The target is a bacterial response regulatory domain-containing protein.

Target sequence: MSVPYGPILVVEDVPHVLELLEVTLRFKGYPVITARNGEEALEQVAREKPALIIADILMPRMDGFAMAHHLRKDPLTRQIPIIFLSATYVTPEDKQFALSLGAVRFMEKPIDTEEFLLTVAEILTSGAPSLPPPMQEREFYQGYRERLEQKLRHKNTQILRTERLLASLPEEQKPAFEALLKSAIADRDEIQRELDQLLQILDEWKASPPPQD

Starting binder: SVMPFREMSHEQKIANLRVAMGVLEGMERDLLNAPNFDPDDPADKEMLELIRLQMAEVRDVRRSLF

In silico complex, binder last:
Amino acid sequence: MSVPYGPILVVEDVPHVLELLEVTLRFKGYPVITARNGEEALEQVAREKPALIIADILMPRMDGFAMAHHLRKDPLTRQIPIIFLSATYVTPEDKQFALSLGAVRFMEKPIDTEEFLLTVAEILTSGAPSLPPPMQEREFYQGYRERLEQKLRHKNTQILRTERLLASLPEEQKPAFEALLKSAIADRDEIQRELDQLLQILDEWKASPPPQD
Amino acid sequence: SVMPFREMSHEQKIANLRVAMGVLEGMERDLLNAPNFDPDDPADKEMLELIRLQMAEVRDVRRSLF
Repeated sequence: MSVPYGPILVVEDVPHVLELLEVTLRFKGYPVITARNGEEALEQVAREKPALIIADILMPRMDGFAMAHHLRKDPLTRQIPIIFLSATYVTPEDKQFALSLGAVRFMEKPIDTEEFLLTVAEILTSGAPSLPPPMQEREFYQGYRERLEQKLRHKNTQILRTERLLASLPEEQKPAFEALLKSAIADRDEIQRELDQLLQILDEWKASPPPQD
Repeated sequence: SVMPFREMSHEQKIANLRVAMGVLEGMERDLLNAPNFDPDDPADKEMLELIRLQMAEVRDVRRSLF
């Protein structure tokens, strides 16, 4: 049988969307806590164990995949059900990686409110999820590297296209796209920093295997 | 510089969403009218879909305030 309920944790980096999801769930009587990225989500879980996590996959800084991996490693949080929300630009490899990390559901944005609330109710009444074994650290880091490399390629394409658009626009139309370009560059730089840190970890494992007796 | 959305008053939230919608509507128009816009190019489709997703989300948030 299920354990006592806890709040629903909603993890979303877009403030308007975060508030929409929060208000929708609270209207149905669910207690809700919020986070704007994976790092904040882990802090919230440490304070109070949620009954369910609803998280965007593609977030800056710690994305949904890294957050899920961290939660699945800890026996105290391993069983918390996770629903991933996806924008329209998610690859089959993203979906497979999410399932390997133990996502119980995958829902495409924009969210249909009725379907969303039915899914939430179903998961909260279903008992402990049947999850795959926790992913080994090397396996996670190799798969996550591939996800970060794909995110980086995607962001570079967005940057290139936005630069081309700006070159064709009259000056009075440029400011919103200049803001978009600045944001995309900041995101690209953050993705690159995360990838560099991960590659350092992978290189250290190659250079210094654990000793045997 | 600007306070978080959840800390805004009701009237401040409405004004913020109105400004956001205006920017998004302008971006949609400017993208669709750009000389090099190609509706079959994956990057152009993605940018248009992102703008429209954000417009839908702003619209839904505004409705929830009433």

All structures and binding outcomes here are computed predictions, not measurements.

## Mutant 1

The binder's lysine 13 goes to tyrosine and proline 35 to asparagine. Lys13, in helix 1, forms a salt bridge with the target's Glu19, while loop residue Pro35 grazes the target's Ser168.

The mutant ranks worse than the start and is set aside, with no reliable bound arrangement. Tyrosine cannot keep the charge pair, a plausible cause, though either mutation could contribute.

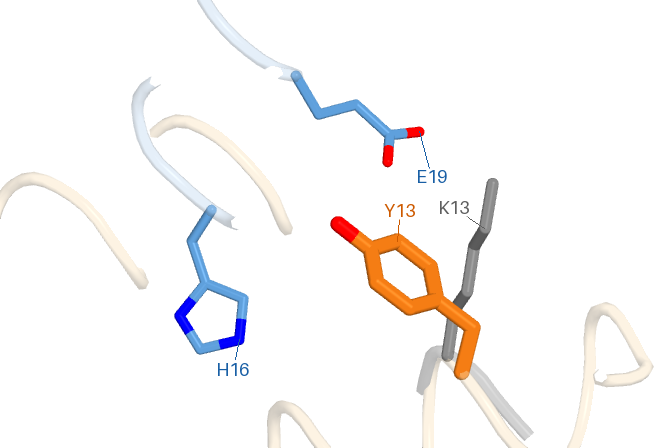
Lysine 13 to tyrosine, overlaid on the earlier pose near target His16 and Glu19, with the old side chain gray, the new orange and target residues blue. The close-ups each come from a single predicted structure, whose polar contacts are dashed; the discussion ignores those that don't recur across predictions.

## Mutant 2

Phenylalanine 37 changes to proline and glutamate 46 to lysine. Phe37, in a loop, brushes target Arg161; Glu46, in helix 2, rests against target Tyr89 and hydrogen-bonds to His154.

The predicted effect is negative, and the binder's placement is uncertain. Proline may constrain the loop, or the reversed charge may be unwelcome.

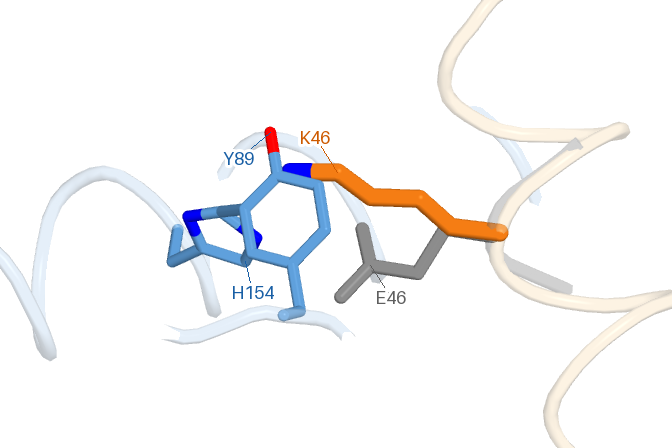
Glutamate 46 to lysine, overlaid on the earlier pose near target Tyr89 and His154.

## Mutant 3

Glutamate 46 to lysine now comes alone, replacing the side chain that meets target Tyr89 and His154.

This ranks far worse than the start, without a dependable pose. The charge reversal is enough by itself, suggesting that this patch prefers an acidic hydrogen-bond acceptor.

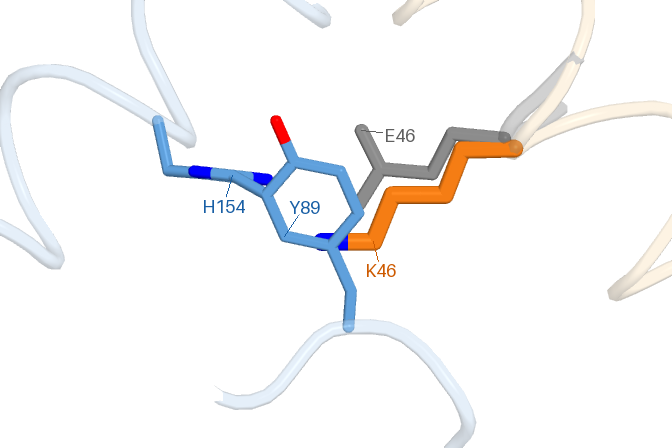
Glutamate 46 to lysine, superimposed on the earlier pose beside target Tyr89 and His154.

## Mutant 4

Aspartate 30 goes to threonine and aspartate 44 to glutamine. Asp30, in helix 1, lies against target Gln173 and Phe177; Asp44, in helix 2, forms a salt bridge with target Arg161.

The pair ranks worse and cannot be placed reliably. Losing the charge opposite Arg161 may matter, but neither mutation is isolated.

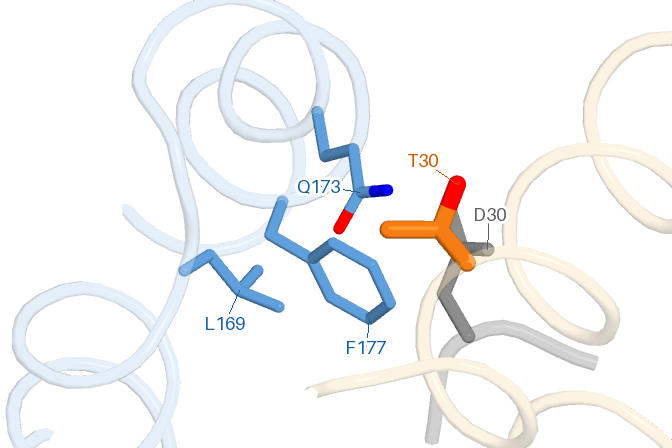
Aspartate 30 to threonine, with target Leu169, Gln173 and Phe177.

## Mutant 5

Phenylalanine 5 to glycine alters a loop residue that leans on target His16 and Glu19.

The predicted effect is negative, with no trustworthy pose. Glycine probably gives up the ring's packing surface while making the loop more flexible.

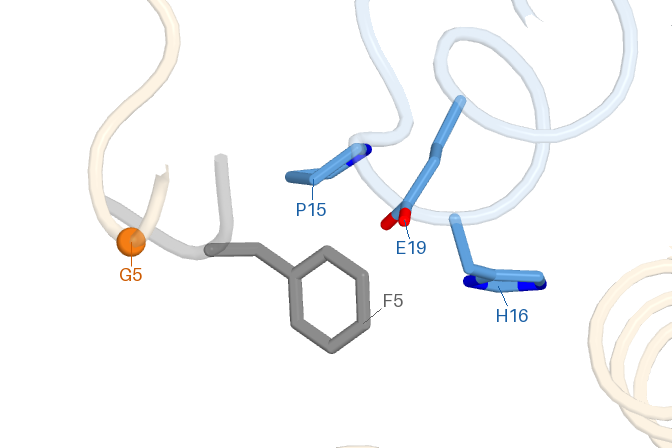
Phenylalanine 5 to glycine, with target Pro15, His16 and Glu19.

## Mutant 6

Glutamate 46 to aspartate shortens the side chain facing target Tyr89 and His154 by one carbon.

It ranks better and becomes the best design so far. Asp46 only grazes His154. Elsewhere, binder Asn36 gains a hydrogen bond to target Arg161, while binder Glu49 loses its bond to target Thr88 and binder Asp60 its packing against target Leu20. A shorter acid may let the binder settle differently while preserving the charge.

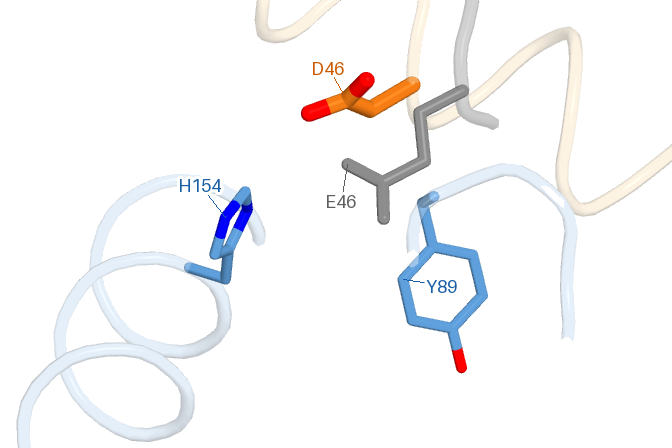
Glutamate 46 to aspartate, with target Tyr89 and His154.

## Mutant 7

With Asp46 kept, methionine 47 goes to phenylalanine and aspartate 60 to isoleucine, both in helix 2. Met47 nestles among target Arg161, Thr162, Phe177 and Leu180; Asp60 skims target Leu20, Pro110 and Ile111.

The mutant ranks worse. Phe47 additionally reaches target Leu165 and Ile60 rests against Leu20, so the contacts do not explain the decline.

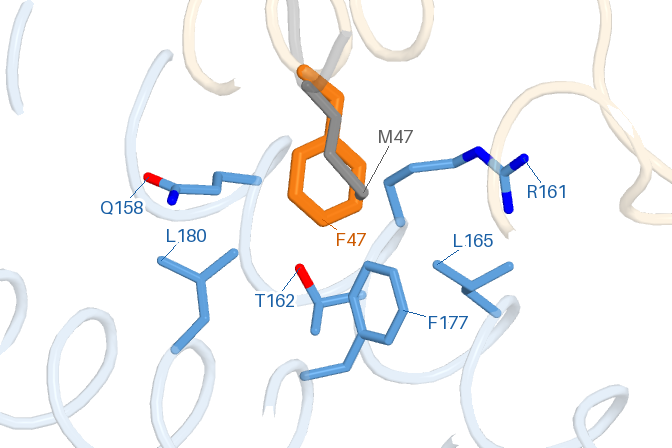
Methionine 47 to phenylalanine, with target Arg161, Thr162, Leu165, Phe177 and Leu180.

## Mutant 8

Aspartate 30 and asparagine 36 both change to leucine. Asp30 meets target Gln173 and Phe177, and loop residue Asn36 hydrogen-bonds to target Arg161 through backbone and side chain.

Here the predicted effect is negative. Leu30 keeps the same partners, but Leu36 retains only the backbone bond. Packing elsewhere is gained at target Thr157 and Tyr89 and reduced at Leu165, Arg161 and Phe177. The missing bond or this rearrangement could be responsible.

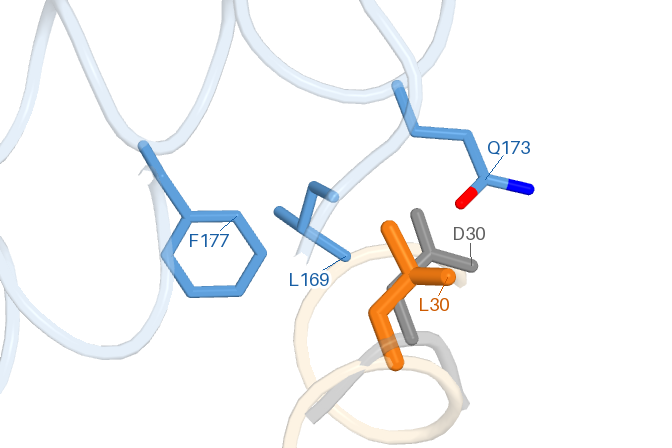
Aspartate 30 to leucine, with target Leu169, Gln173 and Phe177.

## Mutant 9

Glutamate 7 goes to phenylalanine and glutamate 57 to tyrosine. Loop residue Glu7 has no consistent target partner; Glu57, in helix 2, sits against target Val17 and forms a salt bridge with Lys109.

The result ranks far worse, with no convincing placement. Position 57 is the likelier cause, since a contacting acid becomes a bulky neutral ring.

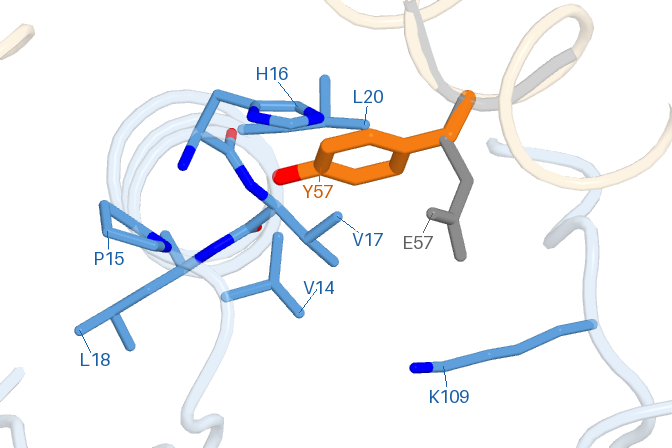
Glutamate 57 to tyrosine, overlaid on the earlier pose near target His16, Val17, Leu20 and Lys109.

## Mutant 10

Arginine 6 changes to glutamine and glutamate 57 to leucine. Arg6, in a loop, pairs with target Glu22, while Glu57 meets target Val17 and Lys109.

The predicted effect is strongly negative, and the pose is unresolved. Both mutations remove a salt-bridging charge, so either could explain it.

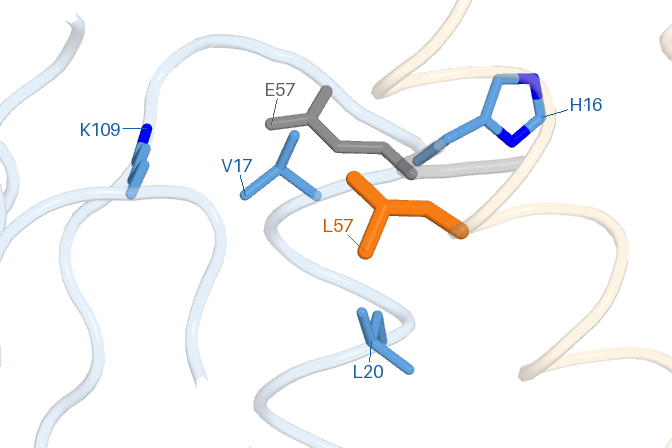
Glutamate 57 to leucine, with target His16, Val17, Leu20 and Lys109.

## Mutant 11

Arginine 6 to histidine changes only the salt-bridge partner of target Glu22.

This mutant ranks far worse and has no reliable pose. Histidine is shorter and mostly uncharged, so this acidic patch probably needs arginine's reach and positive charge.

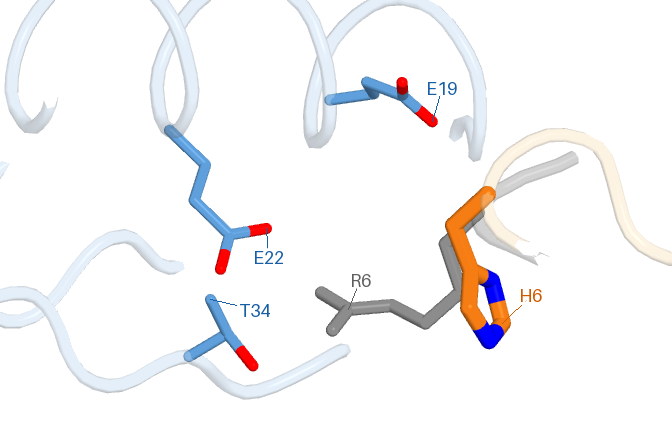
Arginine 6 to histidine, with target Glu19, Glu22 and Thr34.

## Mutant 12

Asparagine 36 to histidine replaces the loop residue hydrogen-bonded to target Arg161.

A large negative effect is predicted, leaving the binder's position uncertain. Histidine can form hydrogen bonds too, but its ring may not fit where the small amide does.

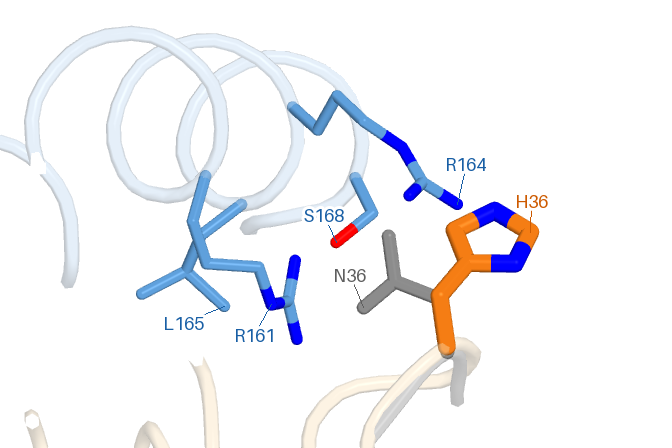
Asparagine 36 to histidine, overlaid on the earlier pose near target Arg161, Arg164, Leu165 and Ser168.

## Mutant 13

In helix 2, alanine 56 goes to valine and valine 58 to glutamine. Ala56 rests on target Pro110, and Val58 just reaches target His16.

The pair ranks better, and both mutations join the best design so far. Val56 stays on Pro110, and Gln58 lies against His16 and hydrogen-bonds to it, although binder Asn36 loses its side-chain bond to target Arg161. Fuller nonpolar packing, the new polar contact, or both may help.

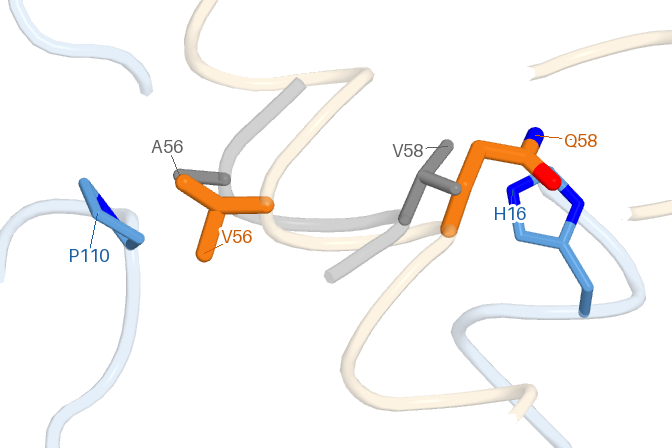
Alanine 56 to valine and valine 58 to glutamine, with target His16 and Pro110.

## Mutant 14

Methionine 27 changes to phenylalanine and asparagine 36 to tryptophan. Met27, in helix 1, covers target Ala176, Phe177 and Leu180; the Asn36 backbone bonds to target Arg161.

This ranks far worse, and no credible pose emerges. Either ring could crowd the interface, and trouble at position 36 would agree with the histidine result.

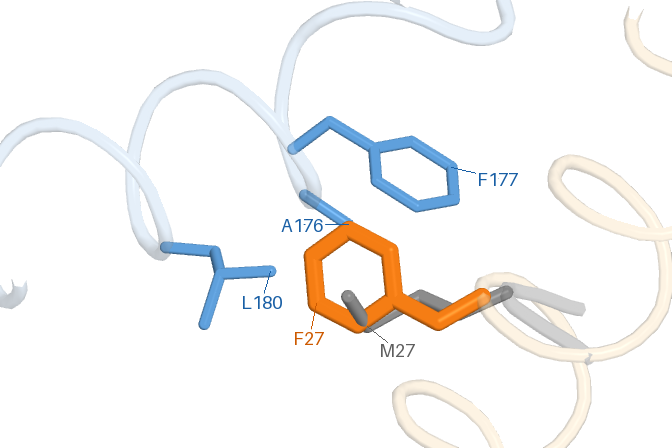
Methionine 27 to phenylalanine, overlaid on the earlier pose near target Ala176, Phe177 and Leu180.

## Mutant 15

Phenylalanine 37 goes to tyrosine and serine 64 to alanine. Phe37 brushes target Arg161, and Ser64, in helix 2, skims target Leu20 and Val23.

The predicted effect is positive, so both are kept. Their contacts remain faint, but binder Arg6 gains a salt bridge to target Glu19, and binder Asn36 recovers its side-chain bond to Arg161. Alanine may steady the helix, or tyrosine adjust the loop; their contributions cannot be separated.

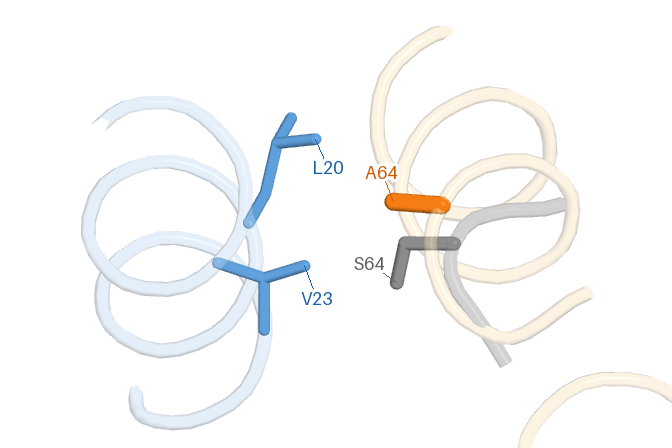
Serine 64 to alanine, with target Leu20 and Val23.

## Mutant 16

Glutamate 57 to tyrosine is made alone. In the best design so far, Glu57 lies against target Val17.

The mutant ranks far worse and lacks a dependable pose. The salt bridge to target Lys109 is already absent, so ring bulk or the loss of broader charge attraction seems the likelier explanation.

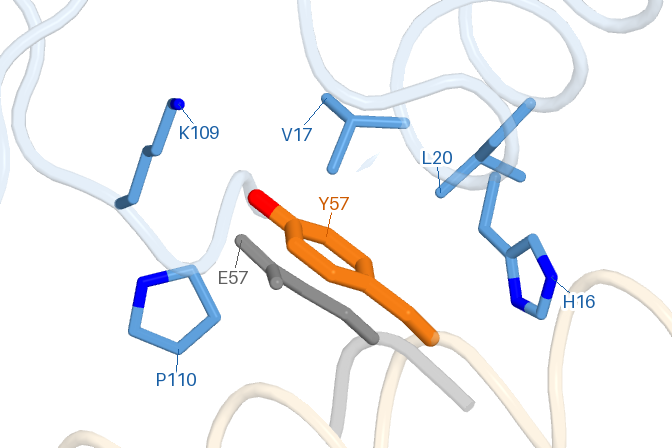
Glutamate 57 to tyrosine, with target His16, Val17, Leu20, Lys109 and Pro110.

## Mutant 17

Leucine 53 to aspartate alters a helix 2 residue resting on target Lys109 and Pro110.

The predicted effect is negative, and the mutation is dropped. Asp53 keeps only Pro110, forming no salt bridge with Lys109. Binder Arg6, Asn36 and Asp46 also lose polar links to target Glu19, Arg161 and His154, respectively. This site probably favors nonpolar packing despite the lysine's charge.

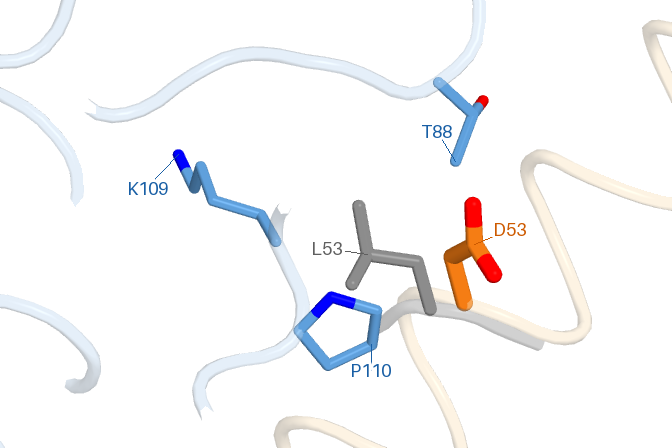
Leucine 53 to aspartate, with target Thr88, Lys109 and Pro110.

## What the predictions favor

Mutant 15 is the best overall, carrying Tyr37, Asp46, Val56, Gln58 and Ala64. It ranks far better than the start, with a confidently predicted interface.

Final binder: SVMPFREMSHEQKIANLRVAMGVLEGMERDLLNAPNYDPDDPADKDMLELIRLQMVEQRDVRRALF

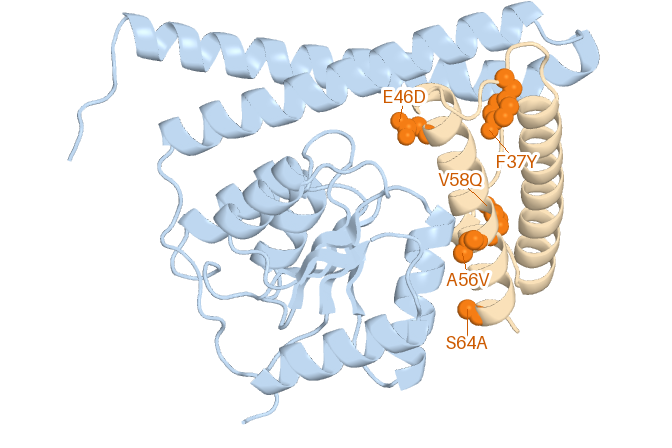
The final complex, with the target pale blue, the binder pale orange and side chains that differ from the start as orange spheres.

Around the target's His16, Glu19 and Glu22, the predictions favor long, positively charged side chains at binder positions 6 and 13, packing from Phe5 and Val61, and possibly a hydrogen-bonding amide at 58. Nearby, they favor nonpolar residues at 53 and 56 against target Pro110, and glutamate at 57.

Around the target's Leu165, Phe177 and Leu180, they favor the binder's hydrophobic Met27, Leu31 and Met47. Binder Asn36 and Asp44 offer target Arg161 a small amide and a negative charge, and a short acid at 46 faces target His154.

The clearest things to avoid are lysine at 46, histidine at 6 or 36, and tyrosine at 57, followed by glycine at 5 and aspartate at 53. Extra hydrophobic contact alone does not ensure better predicted binding.